# An antibody Fv on the helices and strands of a RelE/ParE toxin

The surface covered by this antibody Fv combined a pair of helices with a neighbouring strand near the target's N-terminus. It offered leucines and other nonpolar side chains, bordered by arginines and acidic residues. The target was a RelE/ParE family toxin from a type II toxin-antitoxin system of Pseudomonadota.

Target sequence: MARVVYSGAALEDLERIIDFLRKASSESALEALAQIRSAIDILGSHPRIGRRAAAHMRELVISYGASGYVALYRVDSPGLVRILRIRHQREAGYRD

Starting design: VH: QVQLVQSGAEVKKPGASVKVSCKASGYTGTFLYINWVRQATGQGLEWMGWMLPHGGLTGYAQKFQGRVTMTRNTSISTAYMELSSLRSEDTAVYYCARENLFPEGEDKEGMSVWGQGTTVTVSS VL: QSVLTQPPSVSAAPGQKVTISCSGSSSYIGGNYVYWYQQLPGTAPKLLIYSNSFRASGIPDRFSGSKSGTSATLGITGLQTGDEADYYCGTEVYSGDFERVFGGGTKLTVL

The two are predicted to dock like this:
Amino acid sequence: MARVVYSGAALEDLERIIDFLRKASSESALEALAQIRSAIDILGSHPRIGRRAAAHMRELVISYGASGYVALYRVDSPGLVRILRIRHQREAGYRD
Amino acid sequence: QVQLVQSGAEVKKPGASVKVSCKASGYTGTFLYINWVRQATGQGLEWMGWMLPHGGLTGYAQKFQGRVTMTRNTSISTAYMELSSLRSEDTAVYYCARENLFPEGEDKEGMSVWGQGTTVTVSS
Amino acid sequence: QSVLTQPPSVSAAPGQKVTISCSGSSSYIGGNYVYWYQQLPGTAPKLLIYSNSFRASGIPDRFSGSKSGTSATLGITGLQTGDEADYYCGTEVYSGDFERVFGGGTKLTVL
Repeated sequence: MARVVYSGAALEDLERIIDFLRKASSESALEALAQIRSAIDILGSHPRIGRRAAAHMRELVISYGASGYVALYRVDSPGLVRILRIRHQREAGYRD
Repeated sequence: QVQLVQSGAEVKKPGASVKVSCKASGYTGTFLYINWVRQATGQGLEWMGWMLPHGGLTGYAQKFQGRVTMTRNTSISTAYMELSSLRSEDTAVYYCARENLFPEGEDKEGMSVWGQGTTVTVSS
Repeated sequence: QSVLTQPPSVSAAPGQKVTISCSGSSSYIGGNYVYWYQQLPGTAPKLLIYSNSFRASGIPDRFSGSKSGTSATLGITGLQTGDEADYYCGTEVYSGDFERVFGGGTKLTVL
């Protein structure tokens, strides 16, 4: 079982995502956050389930209804997974 | 050192409303959710809903939809739970509990900080 | 009528070991993190175990958590009279709406 931790950049990405979603609905925004966390929790038991991305990084695809998210992460050690970035699947990349 | 301090005990009549406060001392981060959990005498824990202070976003348990409202005042670090149309079955201790869903570094997950509880008695 | 099933009570002598089970379906225990809470008489619940097996800050290592299939277990070794309390498992559920659920609780008596 590995701990799953979030970088400051990943937390900023989550803020941007919820701010976008709550324009449509507060309820859907909170539900999306819960689903993103629940999907990412899988990495605690299966840290290598995400596809390889750039060197030493992996991506986890998170499905939510008709849309989805992508989490960029790294296995820092056998007991630690660090979430680096989170984006909507239709974004061109990760924002700074 | 985070603590949650709740408002004092309440005695209400059926049909009234009650509003319980939960003041956080110490740091409050963007993704530190406030849960509300109640416990009738001799019974188990029952989750009522949660609120994210950032944006005031709420999710309520189906059982309480339409009767519960969770709000906050960020300037005084205080969360509120209001339950309307009270019945004798709503007699319980009401707890607020803070949860970190997105831990950064060594932060802990789960409902790790609990208020002391607020006894609400509904009687005629 | 909790969707998480715990035994109503367990008992053991001081110094002994006890386990408390928490059972659910794959959509509860099998697919989600399990949390354990201790509630001493007259007090608020206290987090013991988060994310199936990690001890909360300040919890001694004689408390342990595990999950296998659709069952989770809280283990307590070296029982002390101060461990006499109610113990609750909890998890999250997604069935159209996100909710948190608790087990019905287990009263531990230290004889």

Every structure and every effect on binding described here was predicted by computation, and none was measured. Binder residues carry H: or L: for the heavy or light chain, and target residues have no prefix. Numbering runs sequentially along each chain, without an antibody scheme. Each mutant was made from, and compared with, the incumbent, meaning the best design so far.

## The helical face and its edges

The first mutant, H:Thr58→Ile/H:Glu104→Asp/L:Tyr94→Arg, ranked about level with the start. In CDR-H3, the shorter aspartate gave up the glutamate's hydrogen bond to the Gly8 backbone and most of its contact with Leu11. In CDR-L3, arginine replaced a loosely engaged tyrosine and formed a salt bridge with Asp41, while L:Tyr33 lost its hydrogen bond to that residue's backbone. Gains and losses may have cancelled, and the start remained the incumbent.

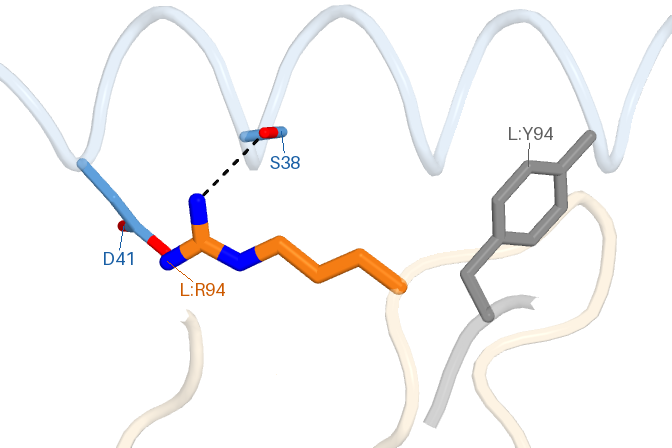
L:Tyr94→Arg near Ser38 and Asp41, with the old binder laid onto the new pose, the old side chain gray, the new one orange and target residues blue. In every panel, a dashed line is a polar contact in that particular model; the discussion ignores those that don't recur across predictions.

With H:Tyr33→Phe/H:Leu57→Met/H:Leu101→Asp, computed binding went down sharply. H:Leu57 had rested against Ile18, Ser26 and Leu30, whereas the other two residues had only grazed the target. The mutant could not be placed reliably, so its contacts offered no explanation, and it was set aside.

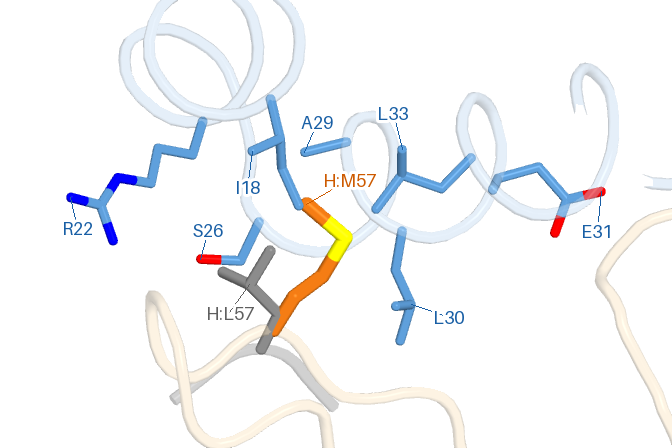
H:Leu57→Met, overlaid on the incumbent's pose among Ile18, Arg22, Ser26 and Leu30.

H:Tyr33→Asn/L:Tyr33→Phe/L:Phe54→Asn ranked far worse and yielded no dependable complex. In the incumbent, L:Tyr33 had touched Met1 and hydrogen-bonded to the Asp41 backbone, while L:Phe54 covered Met1, Ala2 and Arg3. Removing the hydroxyl from one and the ring from the other plausibly loosened this edge, though the heavy-chain change could also have contributed.

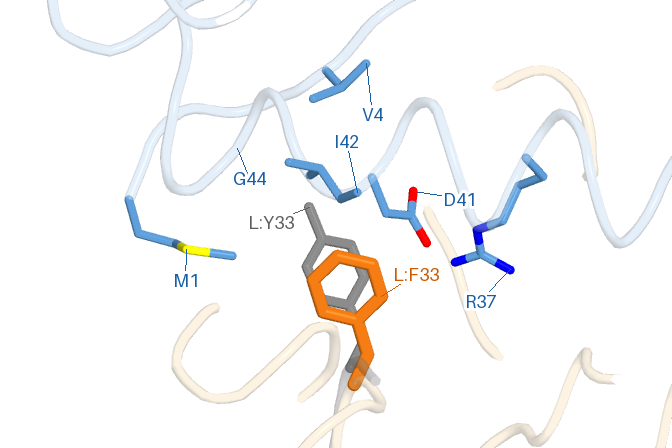
L:Tyr33→Phe, overlaid on the incumbent's pose near Met1, Arg37 and Asp41.

For H:Gly55→Tyr/L:Glu92→Trp, computed binding went up. The glycine in CDR-H2 had scarcely reached Arg22, but tyrosine lay against both Ile18 and Arg22. Tryptophan gave up a salt bridge to Arg37 and also removed a negative charge from beside Asp41. Added packing, reduced repulsion or both may have outweighed the loss of that bridge and of the hydrogen bond from H:His54 to Asp19. This mutant became the incumbent.

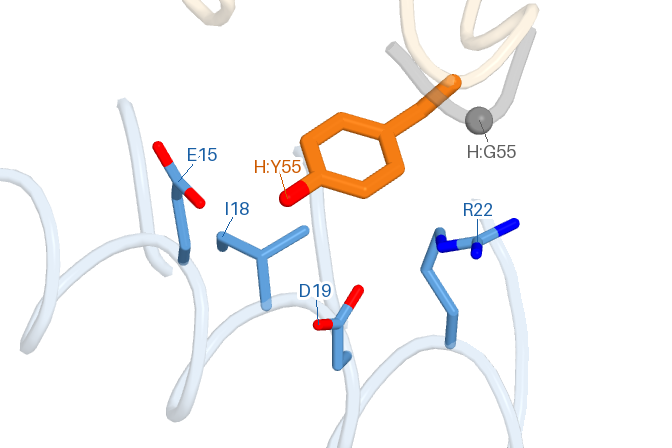
H:Gly55→Tyr beside Glu15, Ile18, Asp19 and Arg22.

## Around Tyr6 and Arg37

H:Phe31→Gln/H:Pro103→Tyr was expected to hurt badly. H:Phe31 had covered Leu11, Leu14, Glu15 and Leu33, a largely nonpolar patch. H:Pro103 had leaned on Tyr6, their backbones joined by a hydrogen bond. Proline restricts a loop's shape, so replacing it may have disturbed that pairing, but there was no trustworthy structure in which to check.

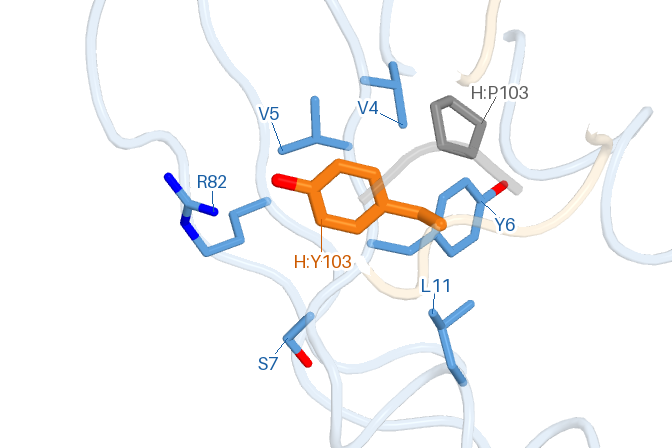
H:Pro103→Tyr, overlaid on the incumbent's pose by Val5, Tyr6 and Leu11.

The neighbouring changes H:Phe102→Leu/H:Pro103→Trp ranked far below the incumbent. H:Phe102 had sat among Tyr6, Leu14, Leu33 and Arg37, spanning the strand and both helices. The mutant's placement was uncertain, but a smaller side chain at that junction and a much bulkier one next door could have spoiled the fit of CDR-H3.

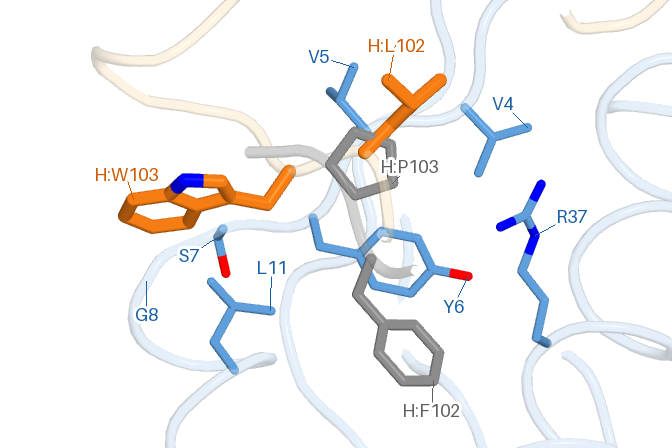
H:Phe102→Leu/H:Pro103→Trp, overlaid on the incumbent's pose near Tyr6, Leu11 and Arg37.

Computed binding fell steeply with H:Leu101→Asn/L:Tyr33→His. In this incumbent, H:Leu101 lay against Arg37 and hydrogen-bonded to it through the backbone. Asparagine would offer less nonpolar surface, and histidine might fall short of the Asp41 backbone that tyrosine had reached. Both ideas remained conjecture, since no reliable pose emerged.

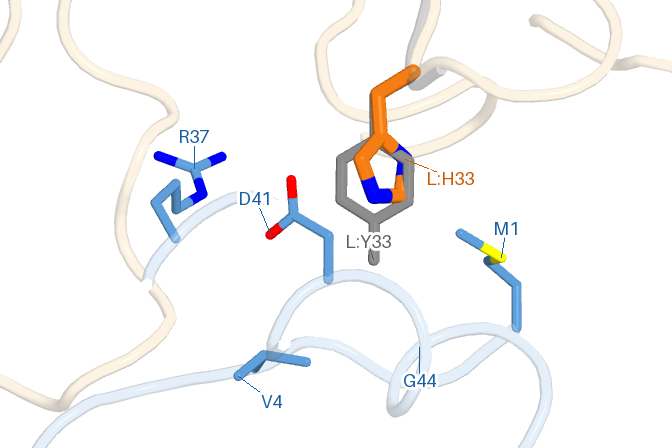
L:Tyr33→His, overlaid on the incumbent's pose near Met1, Arg37 and Asp41.

H:Tyr33→Arg/H:Leu101→Pro/L:Phe54→Asn ranked much worse, and its position on the target was unresolved. H:Tyr33 had made no consistent contact in the incumbent. Proline might have distorted the backbone that met Arg37, and asparagine lacked the broad ring that had covered the target's first residues.

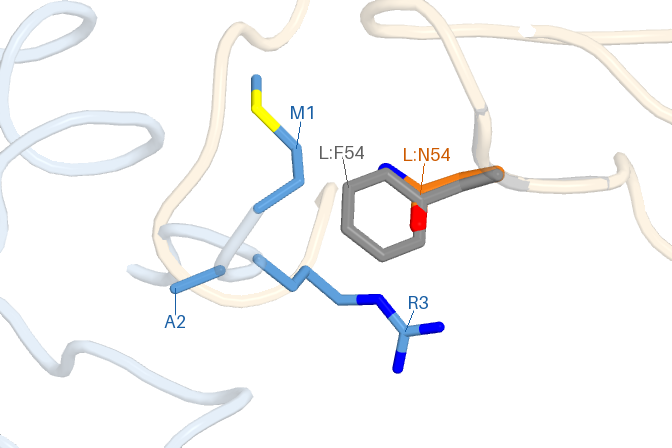
L:Phe54→Asn, overlaid on the incumbent's pose at Met1, Ala2 and Arg3.

The mutant H:Leu101→Asp/L:Tyr35→Gln/L:Gly96→Tyr was expected to hurt greatly. H:Leu101 and L:Tyr35 had both hydrogen-bonded to Arg37, while L:Gly96 merely brushed Glu31. An aspartate near arginine might look attractive, yet no convincing complex resulted. All these replacements of H:Leu101 had fared poorly, although always alongside other changes.

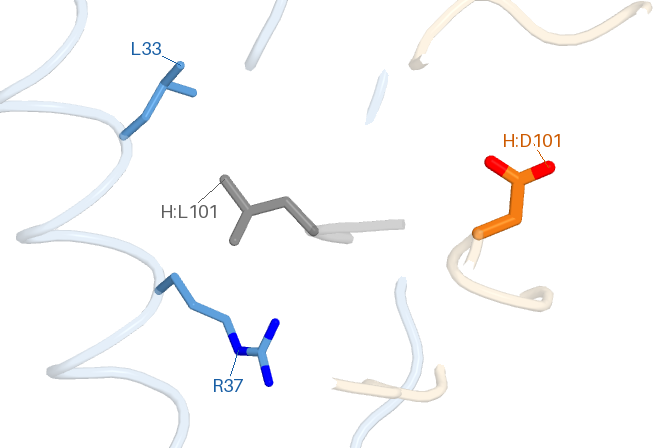
H:Leu101→Asp, overlaid on the incumbent's pose beside Leu33 and Arg37.

H:Phe102→Tyr/L:Gly96→Lys sent computed binding far down. Tyrosine added a hydroxyl to the ring that had nestled by Leu14 and Leu33, and lysine replaced a flexible glycine near Glu31. Either the polar tip or an altered CDR-L3 could have been responsible, and the pose was too uncertain to say. The incumbent stayed in place.

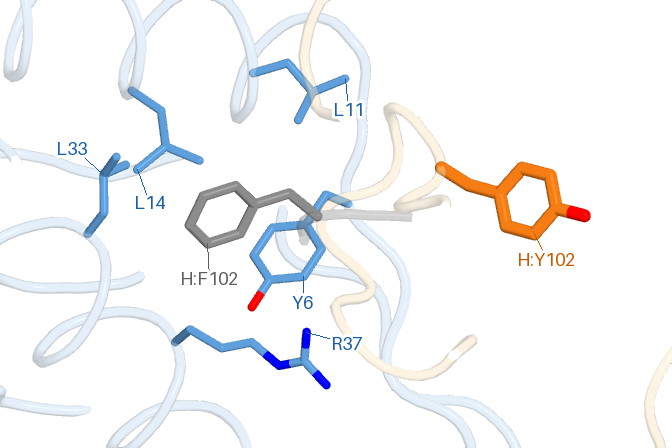
H:Phe102→Tyr, overlaid on the incumbent's pose among Tyr6, Leu14, Leu33 and Arg37.

## The first helix and the adjoining strands

H:Phe31→Leu/H:Asp107→Glu ranked better. Leucine kept the contacts with Leu11, Leu14 and Glu15 but no longer reached Leu33, and the glutamate, like the aspartate before it, only skimmed Arg3. Elsewhere, H:Tyr33 settled against Leu30 and L:Tyr94 lost a contact with Tyr64. A smaller nonpolar residue may have let CDR-H1 sit more comfortably, though the contacts did not clearly explain the gain. Both changes were carried forward.

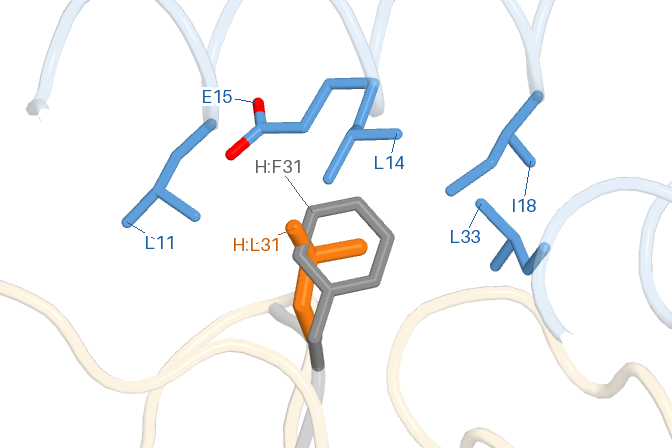
H:Phe31→Leu with Leu11, Leu14, Glu15, Ile18 and Leu33.

H:Trp50→Glu/H:Gly105→Glu/L:Tyr94→Ser was expected to help. H:Glu105 kept the glycine's backbone hydrogen bond to Arg3, while its side chain lay across Val5 and formed a salt bridge with Arg82. H:Glu50 retained the tryptophan's contact with Leu30 but lost Ala34, and L:Ser94 gave up the tyrosine's hold on Glu31. The new reach across the strands seemed the likeliest benefit, but no mutant isolated it. All three changes entered the incumbent.

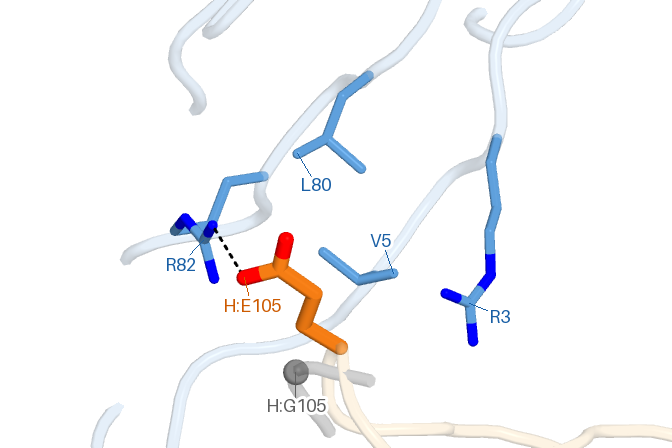
H:Gly105→Glu with Arg3, Val5, Leu80 and Arg82.

After H:Thr30→Ser/H:Glu107→Leu, computed binding dropped a long way. H:Thr30 had hydrogen-bonded to Glu15, and the backbone of H:Glu107 by now did the same with Arg3. Serine retained a hydroxyl and leucine the same backbone, so those bonds alone did not explain the fall. Losing an acid near the target's arginines might have mattered, but the mutant had no well-defined pose.

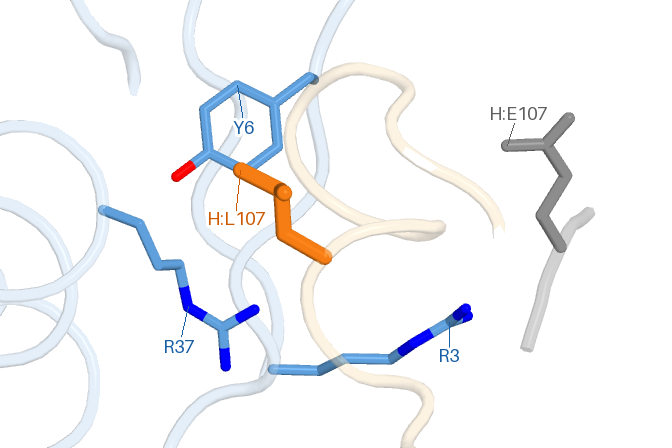
H:Glu107→Leu, overlaid on the incumbent's pose near Arg3, Tyr6 and Arg37.

## The nonpolar centre and its rim

H:Phe102→Glu/H:Glu105→Ser/L:Phe98→Val ranked far worse. It put a charge where a ring had met Leu14 and Leu33, removed the acid paired with Arg82, and shrank the side chain covering Ala34 and Gln35. Any of these could have been costly, and the complex could not be modelled with confidence.

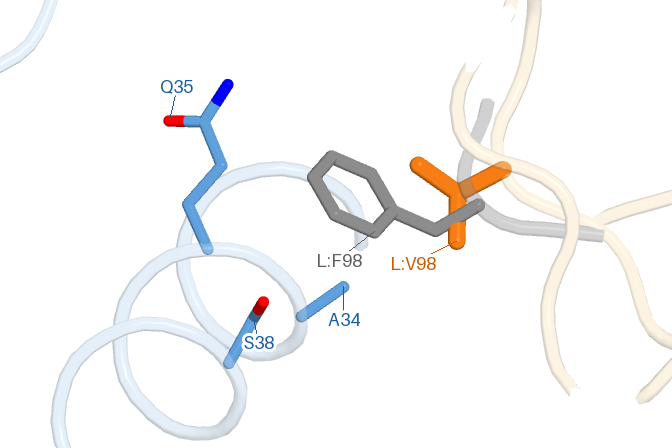
L:Phe98→Val, overlaid on the incumbent's pose by Ala34, Gln35 and Ser38.

With H:Leu31→Phe/H:Glu107→Asp/L:Tyr33→Arg, computed binding went down heavily, leaving no credible placement. The heavy-chain changes undid an earlier gain, but they restored residues that previous incumbents had accommodated. Suspicion therefore fell partly on the arginine, which might have reproduced neither the tyrosine's fit against Met1 and Asp41 nor its hydrogen bond, despite a charge complementary to Asp41.

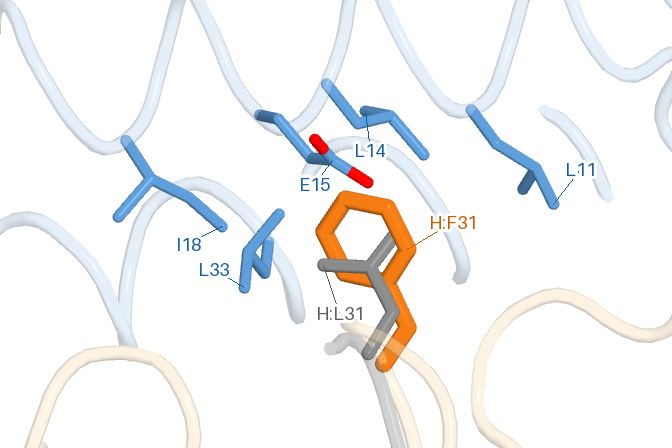
H:Leu31→Phe, overlaid on the incumbent's pose among Leu11, Leu14, Glu15 and Leu33.

H:Leu31→Glu/L:Tyr50→Glu was expected to hurt severely. The binder shifted, neither glutamate made lasting contact, and both the packing of H:Tyr33 and H:Glu50 against Leu30 and the hydrogen bond from H:Glu105 to Arg3 disappeared. The framework residue L:Tyr50 had hardly met Arg3. The more obvious mismatch was an acid facing Leu11, Leu14 and the like-charged Glu15, though the two changes were not separated.

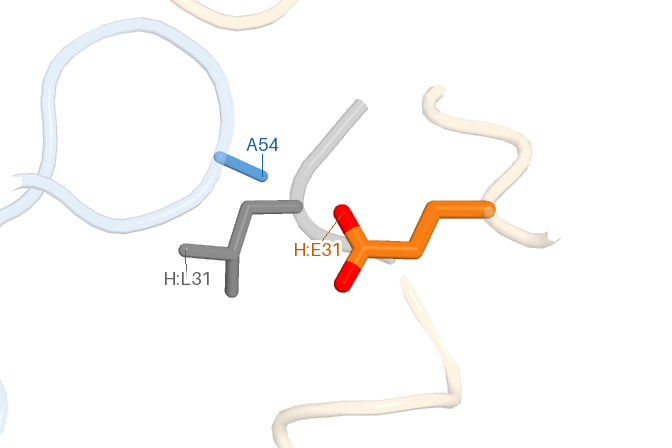
H:Leu31→Glu with the target's Ala54, the old binder laid onto the new pose.

H:Phe102→Tyr/L:Phe98→Val ranked much worse than the incumbent. Tyrosine stayed against Tyr6, Leu14 and Arg37, but exchanged packing with Leu33 for a hydrogen bond to its backbone. Valine kept Ala34 and lost Gln35, while H:Glu50 slipped from Leu30 and H:Glu105 from Val5. The new hydrogen bond apparently could not repay the lost packing, or perhaps the cost of taking a hydroxyl out of water.

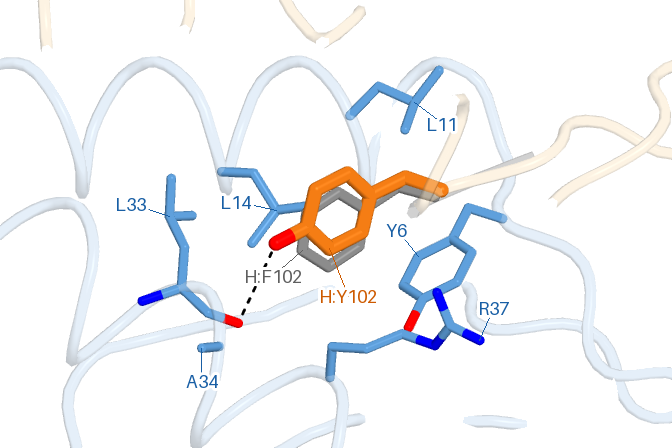
H:Phe102→Tyr among Tyr6, Leu14, Leu33 and Arg37.

## The interface as a whole

The best design overall was the incumbent established by the twelfth mutant, carrying H:Phe31→Leu/H:Trp50→Glu/H:Gly55→Tyr/H:Gly105→Glu/H:Asp107→Glu/L:Glu92→Trp/L:Tyr94→Ser. It ranked far better than the start, and its interface was predicted with confidence.

Final design: VH: QVQLVQSGAEVKKPGASVKVSCKASGYTGTLLYINWVRQATGQGLEWMGEMLPHYGLTGYAQKFQGRVTMTRNTSISTAYMELSSLRSEDTAVYYCARENLFPEEEEKEGMSVWGQGTTVTVSS VL: QSVLTQPPSVSAAPGQKVTISCSGSSSYIGGNYVYWYQQLPGTAPKLLIYSNSFRASGIPDRFSGSKSGTSATLGITGLQTGDEADYYCGTWVSSGDFERVFGGGTKLTVL

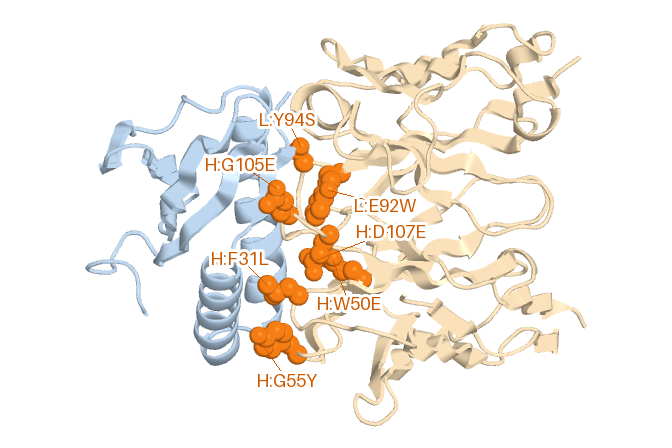
The whole final complex, with the target pale blue, the binder pale orange and side chains that differ from the start as orange spheres.

At the centre, the predictions favored nonpolar side chains: H:Phe102 between the strand and helices, H:Pro103 against Tyr6, and H:Leu31 beside Leu11 and Leu14. Along the helices, H:Tyr55 covered Ile18 and Arg22, H:Leu57 met Leu30, and L:Trp92 and L:Phe98 lay over Ala34. The favored designs also kept aromatic residues at the target's N-terminus, L:Phe54 and L:Tyr33, with the latter bonded to the Asp41 backbone.

Around that centre, they favored polar groups with specific partners. The acids H:Glu105 and H:Glu109 paired with Arg82 and Arg37 respectively. L:Tyr35 and the backbone of H:Leu101 also held Arg37, the CDR-H3 backbone met Arg3, and H:Thr30 bonded to Glu15.

Because changes came in groups, the warnings were firmer for combinations than for single positions. The predictions disfavored mutants that put polar or charged groups in place of H:Leu31 or H:Phe102, replaced H:Leu101 or L:Tyr33, swapped H:Pro103 for a bulky aromatic, or removed the rings of L:Phe54 or L:Phe98. They favored keeping the centre nonpolar and extending its edges with side chains suited to the nearby surface.